Researcher: The target is the acyl carrier protein from Streptomycetaceae, with this sequence: MTDSHSVLFTDLRAILVEELRFPAAQITPTAPVHDLEFDSLARMELSVALEHRLGICVLPETLHAVETLHDIITLVQVAMTPSAPPAGDPE
The starting minibinder has this sequence: MPPRVRRLLRRIITVLRRVIRYNKGGGRRYLMRLAYKAIFDEISEVFGDDDDDEAVKELLEAVKEEFADEEEFDAEAFEAYERDYFDFRASR

The predicted pose of the binder on its target:
């Protein structure tokens, strides 16, 4: 059975490379966000893409706190859990 | 306009166009306000302590001009974020 984090990371990688135009070589699960241009605009773009493609709400300010790309997967997985509150509730 | 500022302008226009397109399909108005906040947070990150207020003003006027005819773009709300940005810089 495929690890759910591995499947979600494939989706995240596709968003980061295809929509946000990050270099594919830099997108690994342990990549620190400090090594990427993961700035405020990139976080906003990712929030919109996650809502559009996955139907989940992950706010840019919640994304600001992450240290690695794996941390983003954790936020996404929490937001996709039916009985859990979304990561970073909208007001 | 310096190349750094022109690249930032292009990124801002791209973000706003994405939010506008998504909002027209789904009507999530809060995304536009989040986009305004993200834009000014990015300007703060890019320019930081630099004394580049004239370049920032030129950038912001270009954004408002680009979306002048766009109904989803709320220039009054955008300008409120602009005032807060410059008020904060004046207090530093």
């Amino acid at each position: 059975m495929t690890d759910s984090h591995s499947v979600l990371f494939t989706d995240l990688r596709a968003i980061l490379v295809e929509e946000l135009r990050f270099p594919a070589a830099q997108i690994t699960p342990t990549a620190p966000v400090h090594d990427l241009e993961f700035d405020s605009l990139a976080r906003m773009e990712l929030s919109v893409a996650l809502e559009h493609r996955l139907g989940i709400c992950v706010l840019p300010e919640t994304l600001h706190a992450v240290e690695t790309l794996h941390d983003i997967i954790t936020l996404v997985q929490v937001a996709m859990t039916p009985s859990a509150p979304p990561a970073g509730d909208p007001e | 306009m310096p190349p750094r500022v022109r690249r930032l302008l292009r990124r801002i226009i791209t973000v706003l166009r994405r939010v506008i397109r998504y909002n027209k399909g789904g009507g999530r108005r809060y995304l536009m306000r989040l986009a305004y906040k993200a834009i000014f947070d990015e300007i703060s990150e890019v320019f930081g302590d630099d004394d580049d207020d004239e370049a920032v003003k030129e950038l912001l006027e270009a954004v408002k001009e680009e979306f002048a005819d766009e109904e989803e773009f709320d220039a009054e709300a955008f300008e409120a974020y602009e005032r807060d940005y410059f008020d904060f810089r004046a207090s530093r």
Every structure and every binding outcome we discuss is a model's computation, not a laboratory measurement. Take L31Y first, in the binder's helix 2. What would you expect if it were applied to the binder and then tested against the target?

Modeller: Expect stronger binding, probably. In the starting design, L31 only grazes the target's M44 and E51. In the model, Y31 lies firmly against E51. A likely reason is that tyrosine offers a larger surface than leucine, and its hydroxyl suits a polar neighbour better. There is a cost nearby: the binder's V15 loses its packing against L41, and Y22 shifts off E51 to sit against V48 and H52. L31Y is carried forward into the working design.

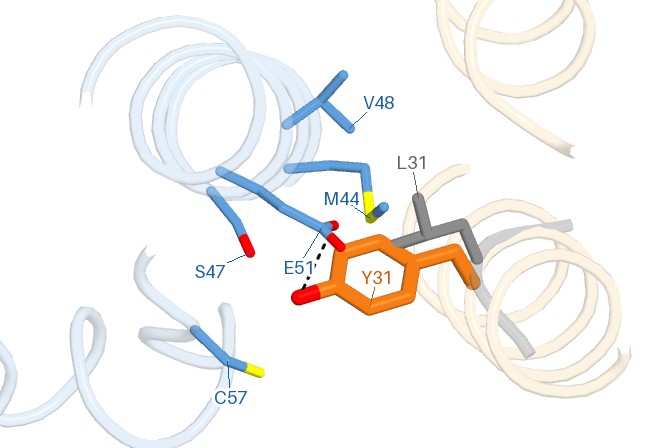
Close-up of L31Y, with the old side chain in gray, the new one in orange and the target's M44, S47, V48, E51 and C57 in blue. In every panel, a dashed line is a polar contact in that particular model; the text counts only contacts that most of the models share.

Researcher: Now a double variant in helix 2, Y30W with A38W. Y30 rests on the target's L59, and A38 sits against M44. Does it gain or lose affinity compared with the working design?

Modeller: It loses affinity in the prediction, and by a large margin. The model can't place either tryptophan with confidence, so there are no new contacts to read and the cause stays open. One inference is that tryptophan is far bulkier than alanine and may not fit at position 38. The two mutations come together, so neither can be blamed alone. The working design keeps Y30 and A38.

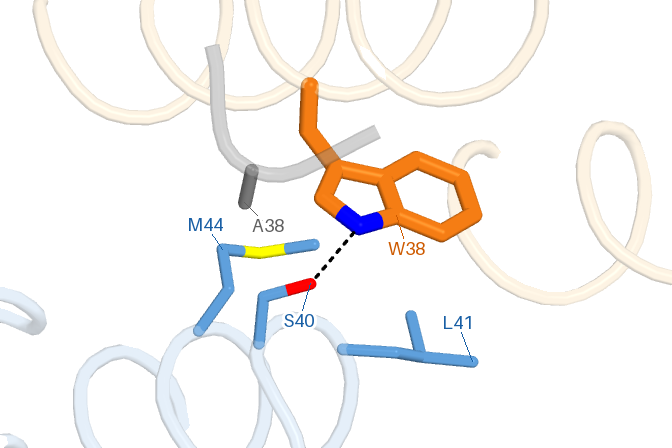
Close-up of A38W, with the target's S40, L41 and M44.

Researcher: Next is E45D, also in helix 2. E45 hydrogen-bonds to the target's S40 and forms a salt bridge with its R43. Imagine a binder that differs from the working design only by this mutation. How would its affinity compare?

Modeller: Comparable predicted affinity, roughly unchanged. D45 keeps the negative charge but has a shorter side chain, which probably explains why it merely brushes S40 and no longer pairs with R43. Losing both contacts at so little predicted cost suggests that neither is holding the interface together. E45 stays in the working design.

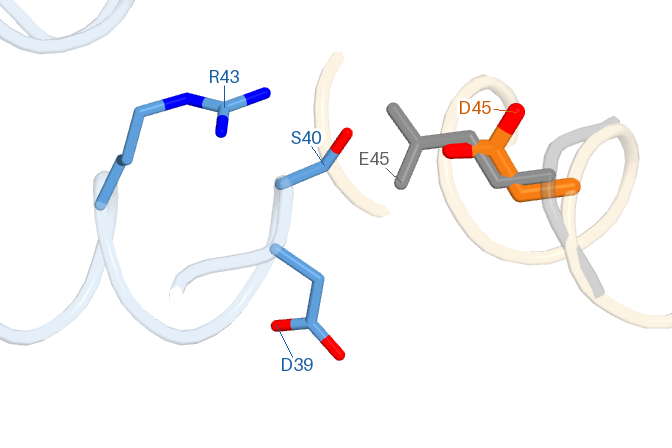
Close-up of E45D, with the target's D39, S40 and R43.

Researcher: Stay at that position but reverse the charge: E45R. How do you rate it as a modification to the binder's binding?

Modeller: Neutral, most likely. R45 gives up the contacts with S40 and R43 and forms a salt bridge with the target's D39 instead, as a positive side chain can. V15 also gains packing against L41 and M44, and Y31 against M44. Those gains don't show up as better predicted binding, and the contacts don't say why. With E45D, this suggests a position that tolerates either charge. E45 is kept.

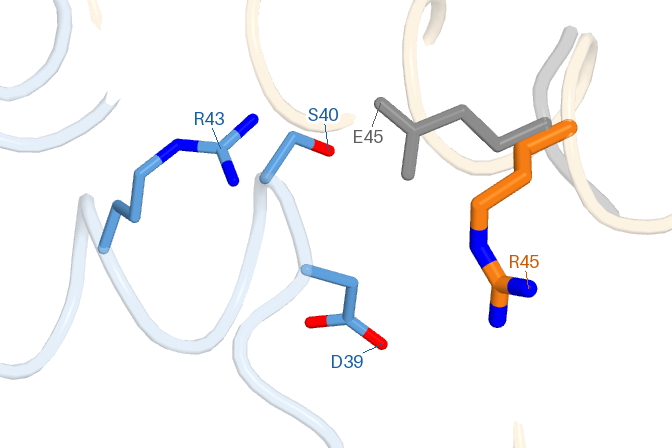
Close-up of E45R, with the target's D39, S40 and R43.

Researcher: The next variant pairs Y22K in helix 1 with A38I in helix 2. Y22 lies against the target's V48 and H52, and A38 against M44. How does the pair affect the binder compared with the working design?

Modeller: It probably underperforms the working design, by a wide margin. K22 still lies along V48 but swaps H52 for E51. I38 touches more of the target than alanine did, reaching S40, L41, M44 and P60. Meanwhile A35 loses its contact with M44, and E45 its salt bridge with R43. More contact at position 38 clearly doesn't guarantee a better prediction; the larger side chain may be pushing its neighbours out of place. The variant can't separate the two mutations, and neither is adopted.

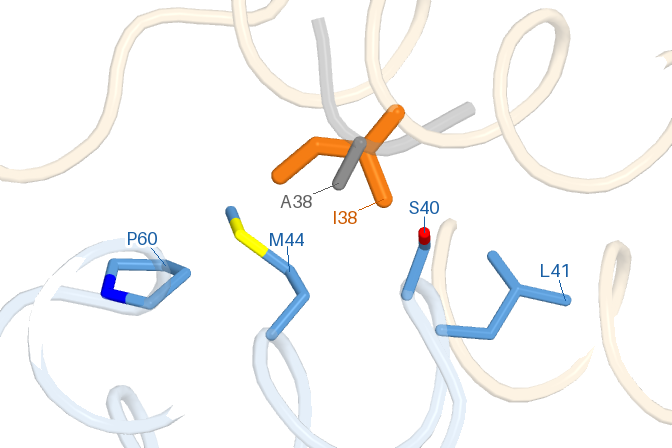
Close-up of A38I, with the target's S40, L41, M44 and P60.

Researcher: Then a small change in helix 2, I39V. I39 has only a light touch on the target's L41. What would you expect?

Modeller: Expect roughly unchanged binding. V39 makes the same light touch on L41, and V15 picks up packing against that residue. Isoleucine and valine are both greasy and differ little in size, which probably explains the small effect at the edge of the contact. The working design keeps I39.

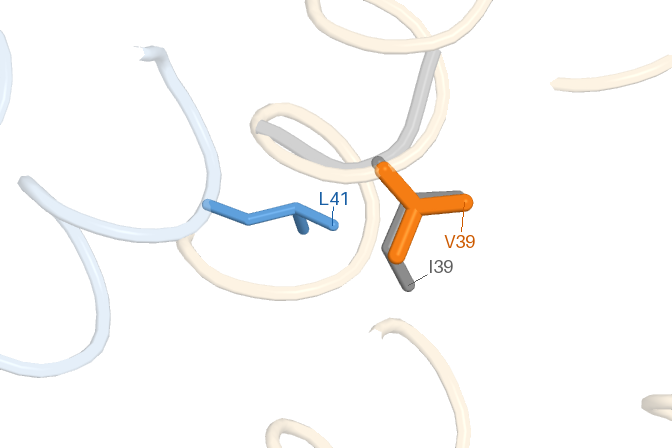
Close-up of I39V, with the target's L41.

Researcher: Back to position 22, with Y22W alongside L34V in helix 2. L34 packs against the target's M44. Does this variant gain or lose affinity?

Modeller: It loses affinity, according to the prediction. W22 holds on to H52 and adds E51, but lets go of V48. V34 stays on M44 and reaches P60, while V15 gains M44. On paper that is at least as much contact as before, so the contact pattern doesn't explain the drop. The two mutations can't be told apart here, and Y22 and L34 both remain.

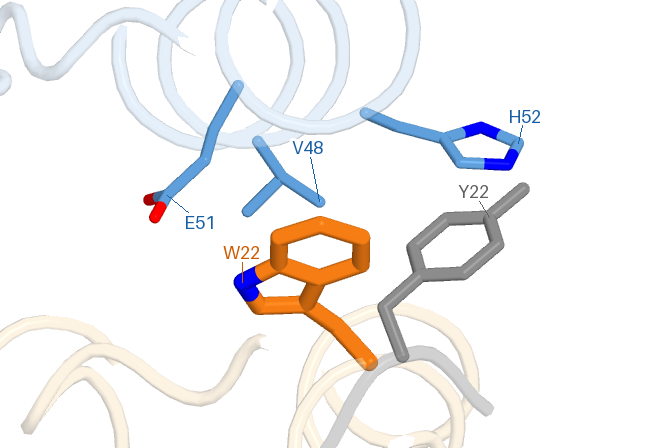
Close-up of Y22W, with the target's V48, E51 and H52.

Researcher: Another pair: Y22I in helix 1 and A35L in helix 2, where A35 sits against the target's M44. How would its affinity compare with the working design's?

Modeller: Lower predicted affinity than the working design. I22 keeps H52 but loses V48, while L35 remains on M44 and Y31 gains contact there too. The lost V48 contact may contribute, since isoleucine is smaller than tyrosine and covers less surface. L35 could equally be at fault, because leucine is bulkier than alanine. Neither mutation is carried forward.

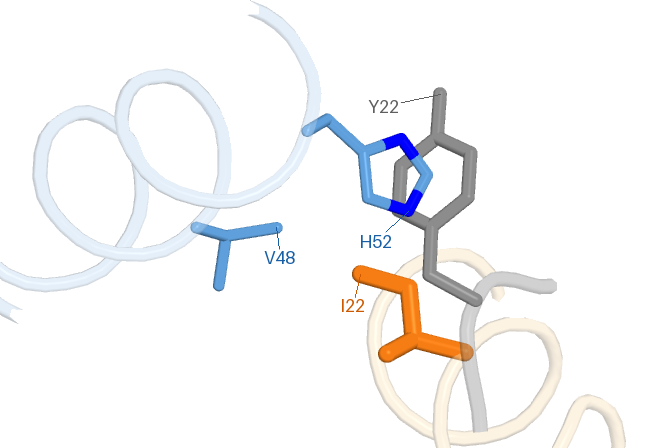
Close-up of Y22I, with the target's V48 and H52.

Researcher: Now a single mutation in helix 1, R11L. R11 forms a salt bridge with the target's D39 and also lies over L41. How do you rate the change?

Modeller: Harmful, most likely, and strongly so. L11 can't form a salt bridge, and it has only a faint touch on L41. V15 gains packing against L41, but E42 loses its hydrogen bond to the backbone of S40, and E45 its salt bridge with R43. Since this is the only mutation, the predicted loss belongs to it, and the missing positive charge opposite D39 is the likeliest reason. R11 stays.

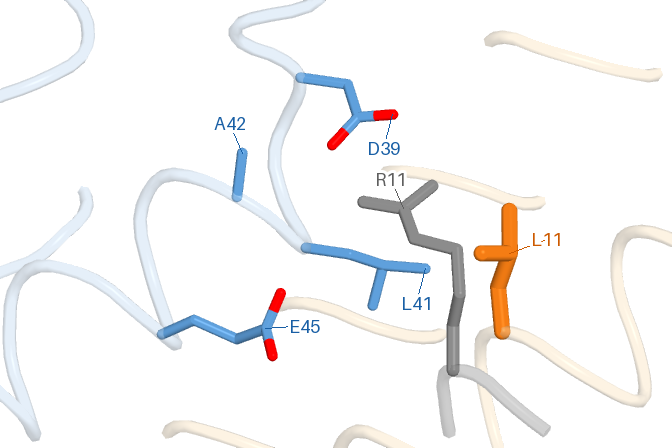
Close-up of R11L, with the target's D39, L41, A42 and E45.

Researcher: The next variant combines Y22L with E42Q. E42, in helix 2, hydrogen-bonds to the backbone of the target's S40 and packs against D39 and L41, yet its negative charge lies close to that of D39. How does the pair compare with the working design?

Modeller: It probably outperforms the working design. L22 covers V48, E51 and H52 together. Q42 keeps the packing and the bond to the S40 backbone, and adds hydrogen bonds to D39 and to the backbone of L41. Glutamine is neutral, so removing the repulsion with D39 is a plausible gain. K24 also comes to rest on E51. The share owed to each mutation is unknown, but both join L31Y in the working design.

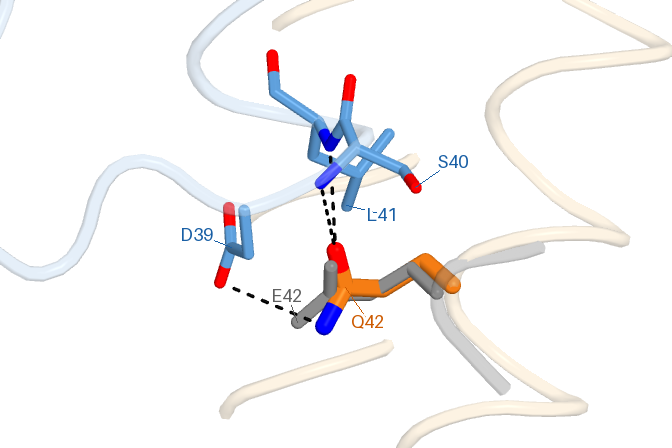
Close-up of E42Q, with the target's D39, S40 and L41.

Researcher: Two mutations in helix 1 follow, L8V and R18Y. L8 is at the fringe, lightly touching the target's L41. R18 hydrogen-bonds to the backbone of E19 and forms a salt bridge with E45. What would you expect?

Modeller: Expect weaker binding, likely. Y18 lies against E45, V48 and A49, but the salt bridge and the bond to E19 are gone. V8 loses its slight touch, although V15 gains packing against L41. The likelier reason is that tyrosine lacks the positive charge that suits two glutamates, though L8V can't be ruled out as a contributor. L8 and R18 are retained.

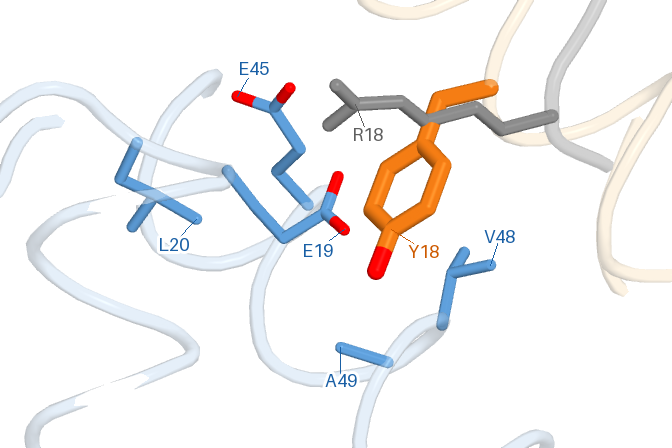
Close-up of R18Y, with the target's E19, L20, E45, V48 and A49.

Researcher: Consider R11M together with L34W, changing a helix 1 residue and a helix 2 residue. Does the variant gain or lose affinity compared with the working design?

Modeller: It loses affinity in the prediction. W34 spreads over M44, C57, L59, P60 and P90, a much wider footprint than leucine's M44 alone. M11 still packs against L41 but gives up the salt bridge with D39, and K24 comes away from E51. The lost charge pairing fits the drop, as it does for R11L, though L34W may also contribute. The working design is unchanged.

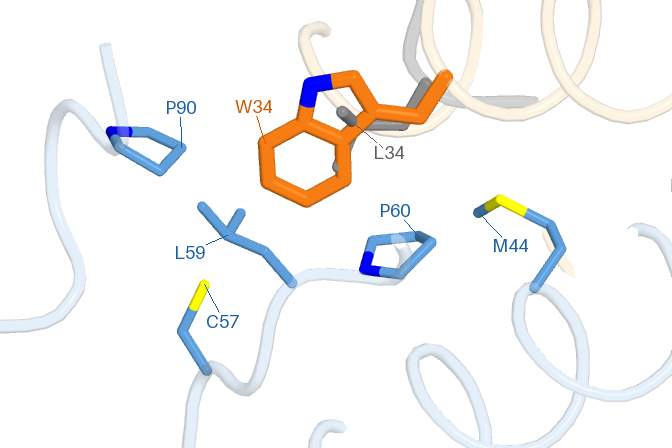
Close-up of L34W, with the target's M44, C57, L59, P60 and P90.

Researcher: Now K24R, near the end of helix 1, with Y30I in helix 2. K24 pairs with the target's E51, and Y30 rests on L59. How would the affinity compare?

Modeller: Comparable predicted affinity, roughly unchanged. R24 has no lasting contact with the target, and I30 only skims L59. But the binder's R28 takes up a salt bridge with E51 and packs against C57, and Y31 gains M44. A plausible reading is that one positive residue stands in for another beside E51. Neither mutation is adopted.

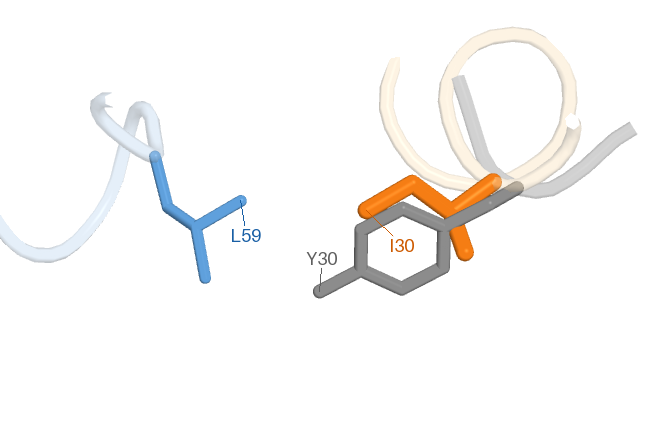
Close-up of Y30I, with the target's L59.

Researcher: Then V19T in helix 1 with E58R in helix 3. V19 lightly touches the target's M44 and V48, while E58 has no lasting contact. How do you rate the pair?

Modeller: Neutral, most likely. T19 keeps the same light touches, and R58 is as detached from the target as E58 was. With the contacts unchanged, a flat result is unsurprising. V19 and E58 stay for now.

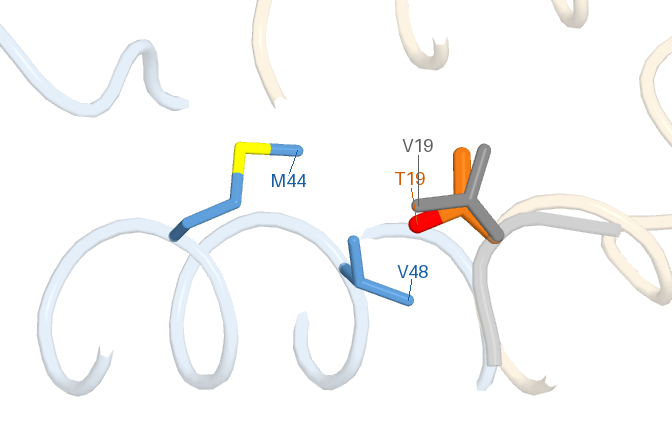
Close-up of V19T, with the target's M44 and V48.

Researcher: V19T again, this time with R18K. How does this pair affect the binder compared with the working design?

Modeller: It probably outperforms the working design. K18 keeps the hydrogen bond to the E19 backbone and the salt bridge with E45, then adds a salt bridge with E19 and packing against E45. T19 still makes only light contact. V15 regains L41, while K24 loses its packing on E51. Since V19T looks neutral alongside E58R, R18K is the likelier source of the gain, though no variant tests it alone. Both mutations enter the working design.

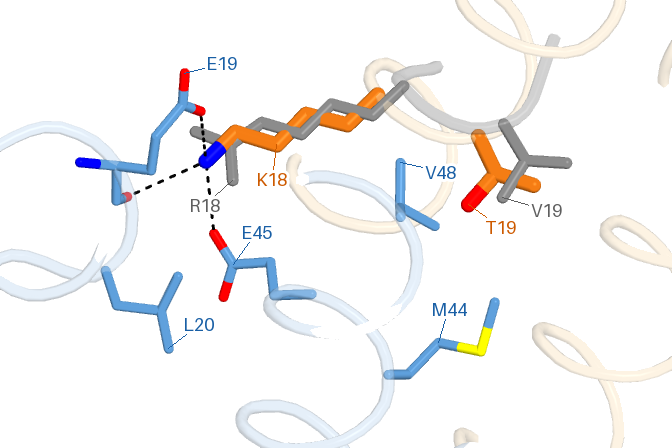
Close-up of R18K and V19T, with the target's E19, L20, M44, E45 and V48.

Researcher: And R21I, in helix 1? R21 lightly touches the target's E19 and H52. What would you expect?

Modeller: Expect roughly unchanged binding. I21 makes no lasting contact, and Y30 loses its packing on L59. R21 had little contact to lose, which probably explains the small effect. The working design keeps R21.

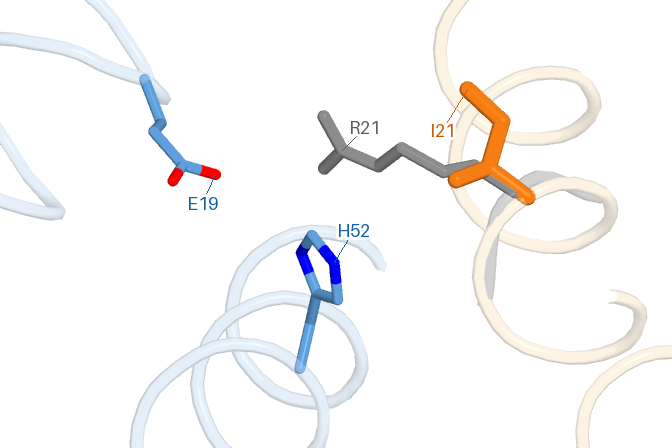
Close-up of R21I, with the target's E19 and H52.

Researcher: Which design stands as the overall best, and what does it carry?

Modeller: It is the working design with R18K, V19T, Y22L, L31Y and E42Q, and it is predicted to bind far better than the starting design. Its full sequence is: MPPRVRRLLRRIITVLRKTIRLNKGGGRRYYMRLAYKAIFDQISEVFGDDDDDEAVKELLEAVKEEFADEEEFDAEAFEAYERDYFDFRASR

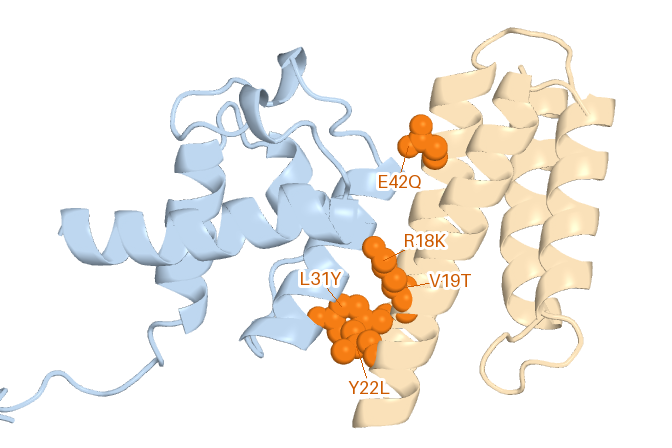
The whole final complex, with the target in pale blue, the binder in pale orange and the side chains that differ from the start as orange spheres.

Researcher: So what does this target want from a binder?

Modeller: The predictions favor positive charge on helix 1, facing the target's acidic residues. R11 matters most clearly: in the final model it pairs with E37 and D39, and both uncharged replacements fare worse, though R11M is tested only alongside L34W. Position 18 also seems to want a positive side chain near E19 and E45, with lysine looking better than arginine, subject to the doubt about its partner mutation.

Position 22 appears to suit leucine, which covers V48, E51 and H52. Lysine, tryptophan and isoleucine all appear in weaker variants, but every change there has a companion. On helix 2, Y31 is the clearest gain, since L31Y is tested alone. Q42 is a promising neutral, polar partner for D39 and the nearby backbone.

Around M44, the predictions favor keeping L34, A35 and A38 as they are. Larger residues at 35 and 38 appear only in weaker variants, as do both a smaller and a larger one at 34, always in pairs. Positions 21, 39 and 45 look tolerant of the changes tried.

What to avoid, then, is losing the positive charge at 11, placing negative charge beside D39, and adding bulk near M44 simply to collect contacts. Several variants touch more of the target and are still predicted to bind less well.